# Fitting a nanobody to the helices of an EthD domain

A methionine sits amid the helical patch that this nanobody faces on its target, a bacterial EthD domain-containing protein.

Target sequence: MIKRVSFLRRKEGMDREAFLAHWTGPHAAIVRQLPGLRGLRFGRVQSWTPEEAAWDGVGEVWFDSIEAAHEAFATEPYLAMLIADRKLFIGEAQSCFVEEQTVVPPPDGR

Starting nanobody: EVQLVESGGGLVQAGGSLRLSCVASGITLGGRMLAWYRQPPGNERDWVATILKKFTVYADSVKGRFTVSRDNAKNTLYLQMNSLEPEDTATYYCWDYKNKIWGQGTLVTVSS

Here is the predicted structure of the unmutated complex.
């Protein structure tokens, strides 16, 4: 099991609540259709001071492998839909794959 | 010159059905990524559904009740709304991803 973590910043001039609504609405609806998707979680970044927030959101998606993730994101029509949809709300994104090690299990329902 | 015109809105009782139309001029809808949005009174515009060719994705609040389709020969996008609830009351808009344009909207009122 592999997780892809994505850090997202909204487009310049975009309202933060509008970004979050779009991300968890139409964007999530497309991502949910991806073949091989094992899990999907969106984190709304919380910040001590909004001026210092580098990112607006953290996305987490689980797949069986990095190869499975690449194949999923390359699958039509979702590739075309995601390319068009990202242009509406994402200003910058950085992503990496992580292999998780649980040290203390999260609370139930996490 | 590019226009989207919604129609088919009206007053309907809860549990009823309506079909909305969005007719395009100045562009050809075939092959385009298109969406339906709605704006409840006093609220912000909410996403309803998106279509690319035959593939559709829906907001959770309408999944199973609403269906998007298009007729390329008539250059028209449709929204079939079944099992309507008072929470579906809104002005409904169609949206073209490429030109980033809205229609003028059509009002749907669902009464109990």
């Amino acid at each position: 099991m592999i997780k892809r973590v994505s850090f997202l910043r909204r487009k310049e001039g975009m309202d933060r609540e509008a970004f979050l609504a779009h991300w968890t609405g139409p964007h999530a609806a497309i991502v949910r259709q991806l073949p091989g998707l094992r899990g999907l979680r969106f984190g709304r970044v919380q910040s001590w001071t909004p001026e210092e927030a580098a990112w607006d959101g953290v996305g987490e998606v689980w797949f069986d492998s990095i190869e499975a993730a690449h194949e999923a994101f390359a699958t039509e029509p979702y590739l075309a839909m995601l390319i068009a949809d990202r242009k509406l709300f994402i200003g910058e994104a950085q992503s990496c794959f992580v292999e998780e090690q649980t040290v203390v299990p999260p609370p139930d329902g996490r | 010159e590019v226009q989207l015109v919604e129609s088919g809105g009206g007053l309907v009782q809860a549990g009823g059905s309506l079909r909305l139309s969005c007719v395009a001029s100045g562009i050809t809808l075939g092959g385009r990524m298109l969406a339906w949005y709605r704006q409840p009174p006093g609220n912000e515009r909410d996403w309803v559904a998106t279509i690319l060719k035959k593939f559709t994705v829906y907001a959770d609040s309408v999944k199973g009740r609403f269906t998007v389709s298009r007729d390329n020969a008539k250059n028209t996008l449709y929204l079939q709304m079944n099992s309507l609830e008072p929470e579906d009351t809104a002005t409904y808009y169609c949206w073209d991803y490429k030109n980033k344009i809205w229609g003028q909207g059509t009002l749907v009122t669902v009464s109990s």

That methionine, the target's M81, touches the binder's M33 and L52. Nearby, the binder's W47 lies against the target's G25, P26 and A29, and the binder's D60 forms a salt bridge with the target's R32. Numbering is sequential, not an antibody scheme.

Every structure and effect on binding here is computed, not measured. All mutations are in the binder, and each mutant is built on and compared with the baseline, the best design so far.

## L52D

L52, in CDR2, rests on the target's M81. Would L52D strengthen the binder's grip?

Prediction: No, it weakens the grip greatly. No reliable pose emerges, probably because a charged carboxylate is costly to bury against methionine.

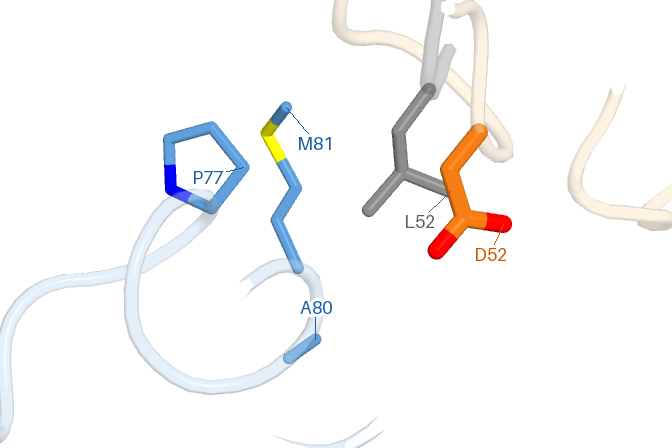
L52D beside the target's P77, A80 and M81, with the old side chain gray, the new one orange and target residues blue. The close-ups each come from a single predicted structure, whose polar contacts are dashed; some don't hold up in repeat predictions, and the text doesn't count them.

## K98N

K98, in CDR3, makes no lasting target contact. True or false: with K98N, the binder no longer binds as well as the baseline.

Prediction: False; it binds about as well. Asparagine finds no partner either, and although the binder's Y97 gains the target's A84, the baseline stands.

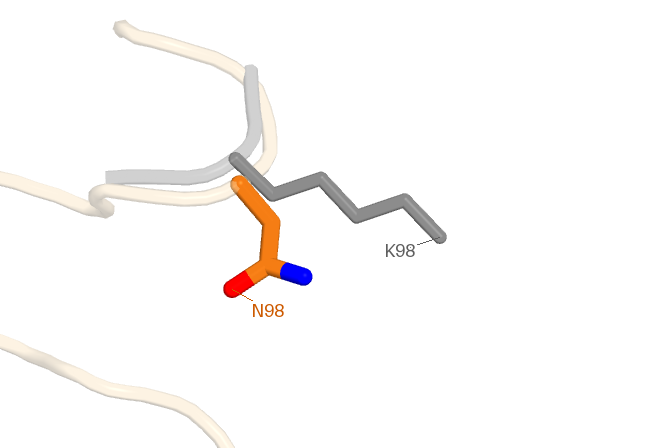
K98N, with no target residue near enough to draw.

## R32S and F55L

The binder's R32, in CDR1, has no steady partner; F55, in CDR2, touches the target's P77. How does this mutant fare?

Prediction: It fares better and becomes the baseline. S32 remains unengaged, while L55 reaches the target's P77, Y78 and M81. The binder's M33 and Y97 gain the target's A84, and L52 gains its A80. Leucine may nestle better than a flat ring, though neither mutation is tested alone.

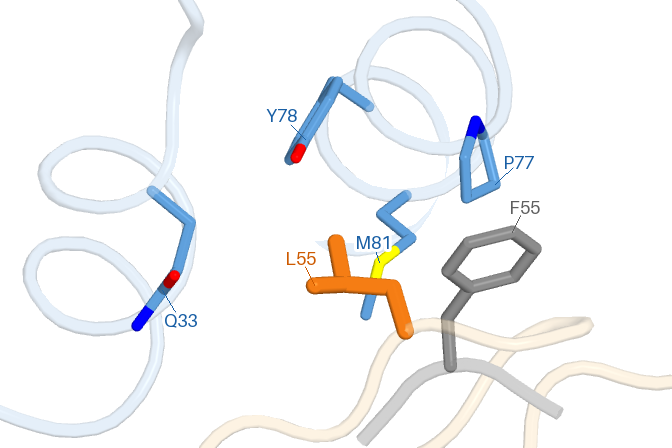
F55L with the target's Q33, P77, Y78 and M81.

## L52Q and W95K

L52 now covers the target's P77, A80 and M81; W95, in CDR3, grazes its L88. Does this pair improve, impair or maintain binding?

Prediction: It likely impairs binding severely. No dependable pose forms. Both mutations replace hydrophobic side chains with polar ones, and either could be responsible.

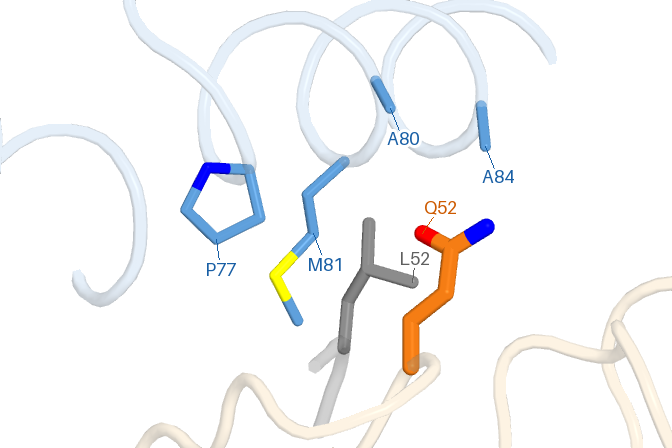
L52Q with the target's P77, A80, M81 and A84.

## L52P and W95L

Starting from those same contacts, would L52P with W95L tighten the grip?

Prediction: No, it loosens it greatly. The complex has no convincing pose, so staying nonpolar is not enough. Proline may distort CDR2, or the binder may need tryptophan's bulk.

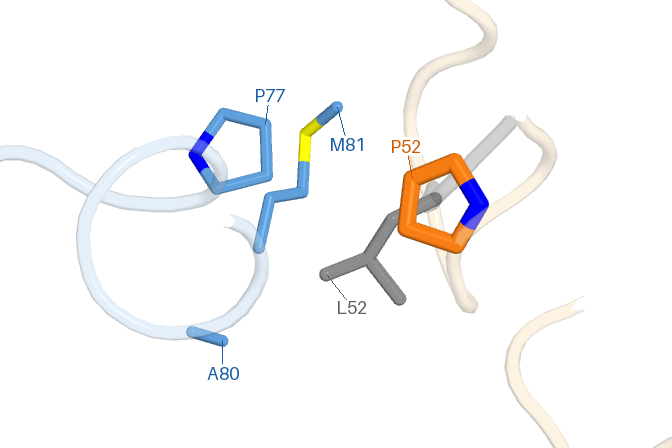
L52P with the target's P77, A80 and M81.

## Y97R

Y97, in CDR3, lies across the target's A84, D85 and L88. True or false: Y97R binds less well than the baseline.

Prediction: True, far less well. The pose becomes uncertain. Arginine could in principle pair with the target's D85, but apparently cannot replace the ring's packing.

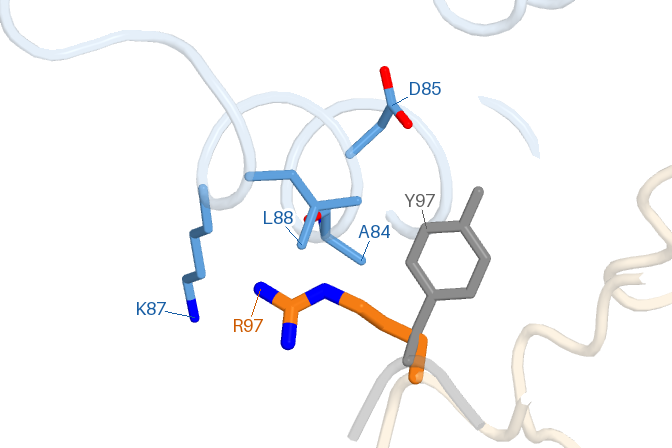
Y97R laid onto the earlier pose, with the target's A84, D85, K87 and L88.

## L52F and N99Q

L52 touches the target's P77, A80 and M81; N99, in CDR3, has no steady contact. How does this mutant compare?

Prediction: It fares better, and both mutations carry forward. F52 keeps the same partners and Q99 has none. The binder's M33 loses the target's A84, while its K100 no longer sits near the target's like-charged K11. Fuller hydrophobic coverage or reduced repulsion could help, but the mutations cannot be credited separately.

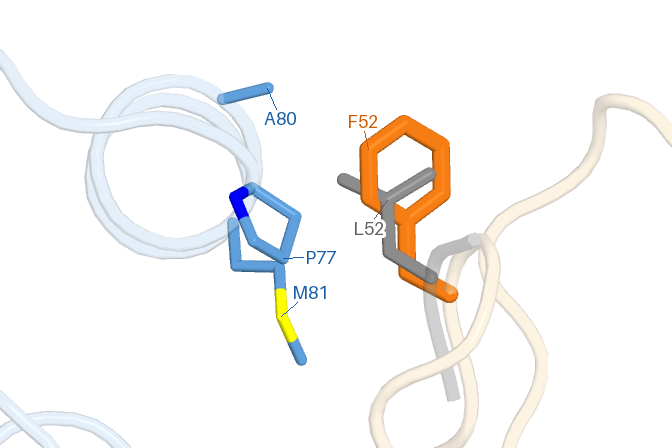
L52F with the target's P77, A80 and M81.

## F52M and V57S

F52 covers the target's P77, A80 and M81; V57, also in CDR2, sits against its A29, I30 and Q33. Is binding improved, impaired or maintained?

Prediction: Likely much impaired. The binder shifts, putting M52 on the target's A84, and S57 and T50 on its M81. Changing two hydrophobic anchors together may unseat CDR2.

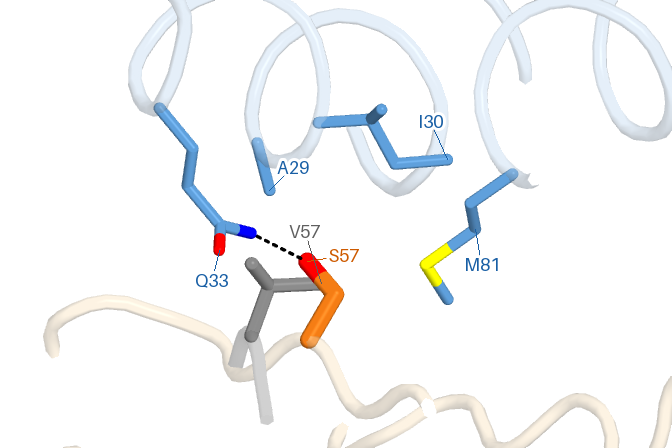
V57S with the target's A29, I30, Q33 and M81.

## M33D

M33, in CDR1, leans on the target's M81. Would M33D strengthen the hold?

Prediction: No, it weakens it sharply. D33 finds no stable partner and the binder moves: F52 loses the target's P77 and A80, and L55 loses P77 too. A short, charged side chain seems ill-suited to this greasy contact.

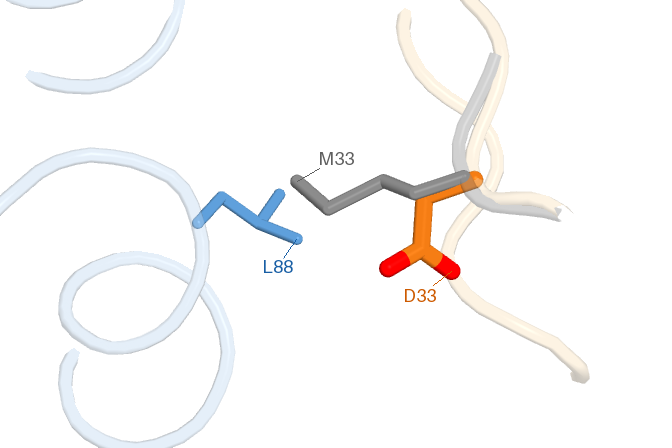
M33D, with the old binder laid onto the new pose and the target's L88 drawn.

## T50I

T50, in CDR2, only brushes the target's M81. True or false: T50I binds less well than the baseline.

Prediction: True, by a wide margin. I50 meets the target's P26 in a shifted pose. The binder's M33 gains the target's A84 and D85, and F52 trades P77 for A84. The binder's K63 moves away from the target's like-charged R32, yet this does not rescue it. Isoleucine's extra bulk may displace the binder.

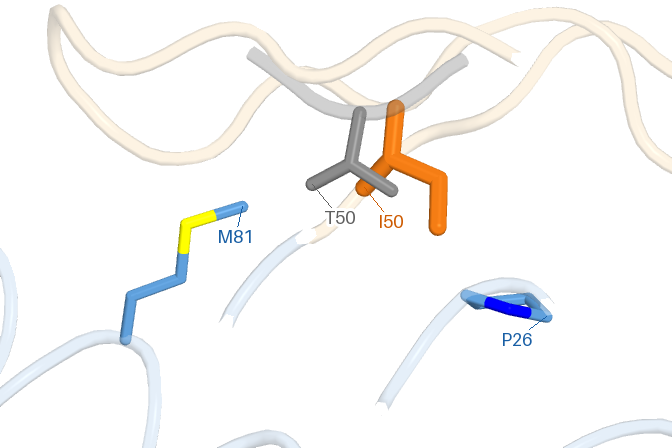
T50I with the target's P26 and M81.

## K100D

K100, in CDR3, skims the target's L88. How does K100D fare?

Prediction: About equally, so the baseline stays. D100 has no persistent contact, suggesting that charge matters little at this edge.

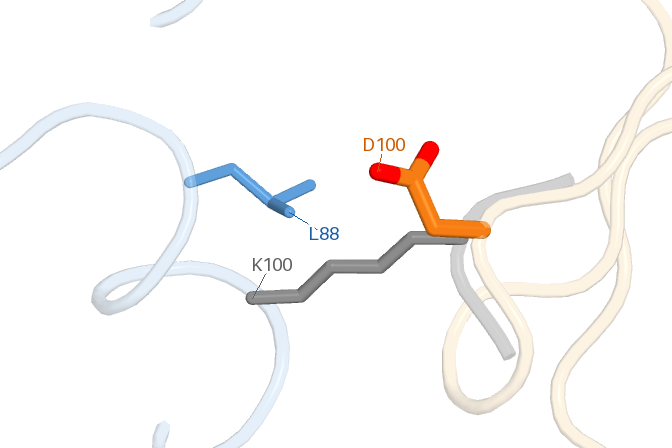
K100D with the target's L88.

## K53G and V57A

In CDR2, K53 grazes the target's P77, and V57 contacts its A29, I30 and Q33. Does this pair improve, impair or maintain binding?

Prediction: It likely impairs binding badly. No trustworthy pose remains. Alanine may leave a gap, and glycine may loosen the loop.

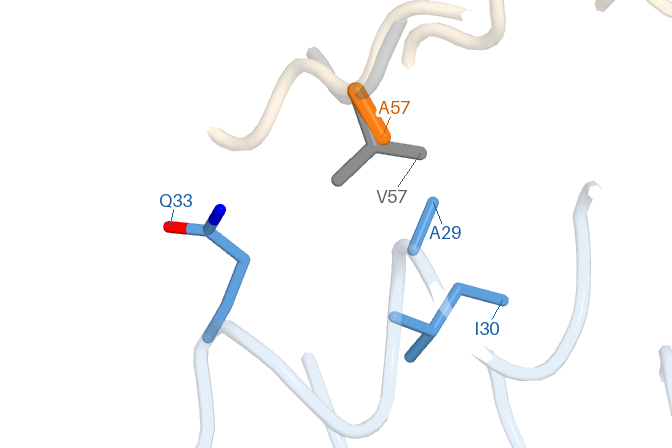
V57A laid onto the earlier pose, with the target's A29, I30 and Q33.

## F52L and V57P

F52 meets the target's P77, A80 and M81, and V57 its A29, I30 and Q33. Would this pair strengthen the grip?

Prediction: No, it weakens it drastically. The binder finds no settled pose. Earlier baselines tolerate L52, so suspicion falls on proline, which may disrupt the backbone.

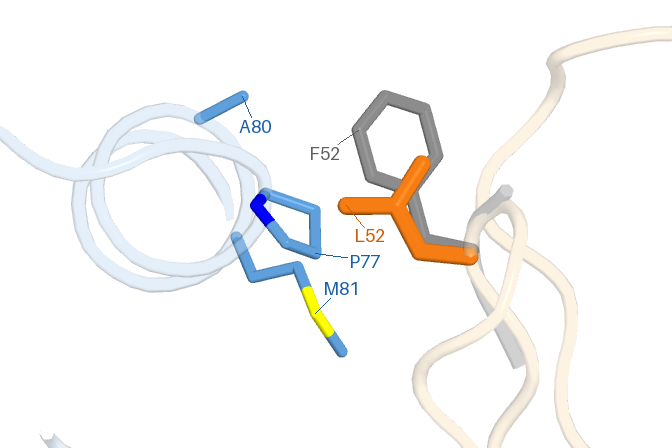
F52L laid onto the earlier pose, with the target's P77, A80 and M81.

## Y97E

In this baseline, Y97 hydrogen-bonds to the target's D85 and packs against both D85 and L88. True or false: Y97E binds less well.

Prediction: True, much less well. E97 retains only the target's L88, though the binder's M33 gains A84 and D85, and T50 gains M81. With both charges faring poorly here, the lost ring is the likely common cause.

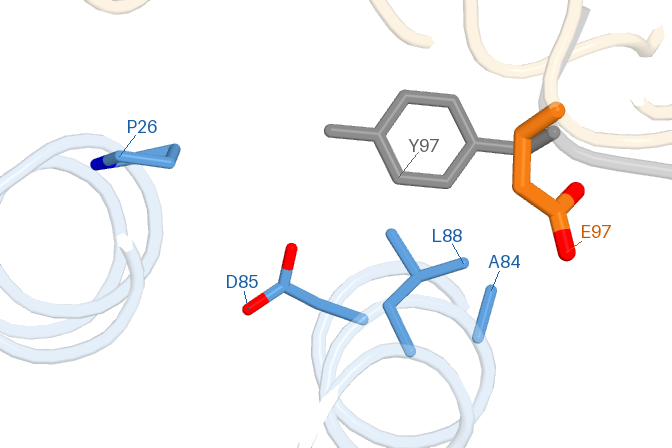
Y97E with the target's P26, A84, D85 and L88.

## F52L and Y58G

F52 spans the target's P77, A80 and M81; Y58, in CDR2, barely reaches its A29. How does this mutant fare?

Prediction: Far worse. L52 keeps the target's A80 and M81 but loses P77, while G58 still brushes A29. That modest change hardly explains the drop; tyrosine may support the binder's own structure.

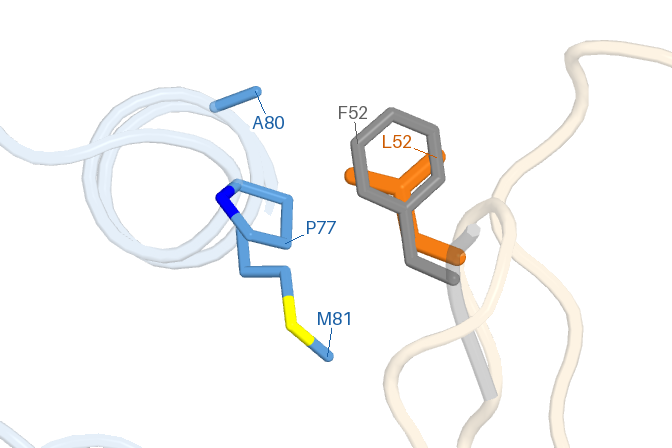
F52L with the target's P77, A80 and M81.

## L55V

L55 here touches the target's Q33, P77, Y78 and M81. Does L55V improve, impair or maintain binding?

Prediction: It likely improves binding and becomes the baseline. V55 keeps all but the target's Q33. The contacts do not explain the gain, though a compact side chain may fit more comfortably.

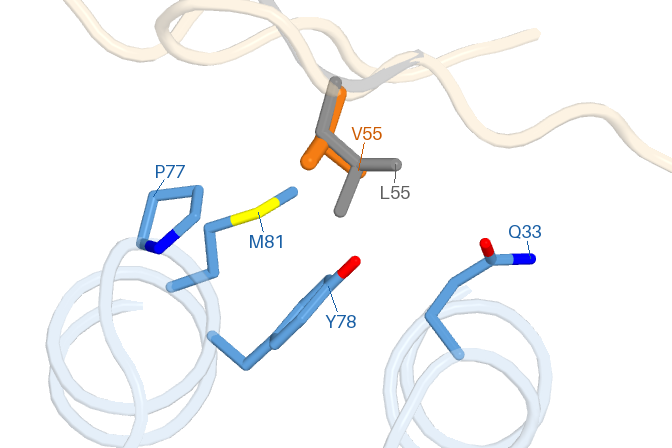
L55V with the target's Q33, P77, Y78 and M81.

## What this target wants

The best design carries R32S, L52F, F55V and N99Q. It has a confidently modelled interface and is predicted to bind far better than the starting nanobody.

Final sequence: EVQLVESGGGLVQAGGSLRLSCVASGITLGGSMLAWYRQPPGNERDWVATIFKKVTVYADSVKGRFTVSRDNAKNTLYLQMNSLEPEDTATYYCWDYKQKIWGQGTLVTVSS

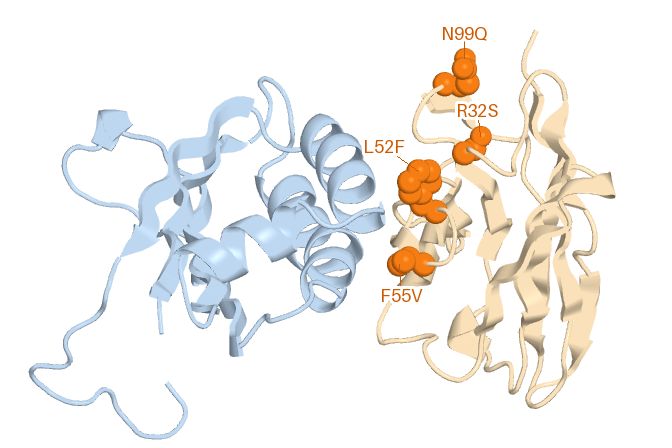
The final complex, with the target pale blue, the binder pale orange and side chains that differ from the start as orange spheres.

The predictions favor a hydrophobic cluster around the target's M81: methionine at binder position 33, phenylalanine at 52 and a compact valine at 55. They favor keeping the binder's V57 against the target's A29, I30 and Q33, and its Y97 across A84, D85 and L88. The binder's W47 packing and D60 salt bridge persist, though neither is tested.

The mutations tried at binder positions 98 and 100 make little predicted difference. The predictions argue against aspartate at 33 or 52, either charge at 97 and extra bulk at 50. Proline in CDR2, a smaller residue at 57 and replacing W95, K53 or Y58 also look risky, although that evidence comes only from paired mutations.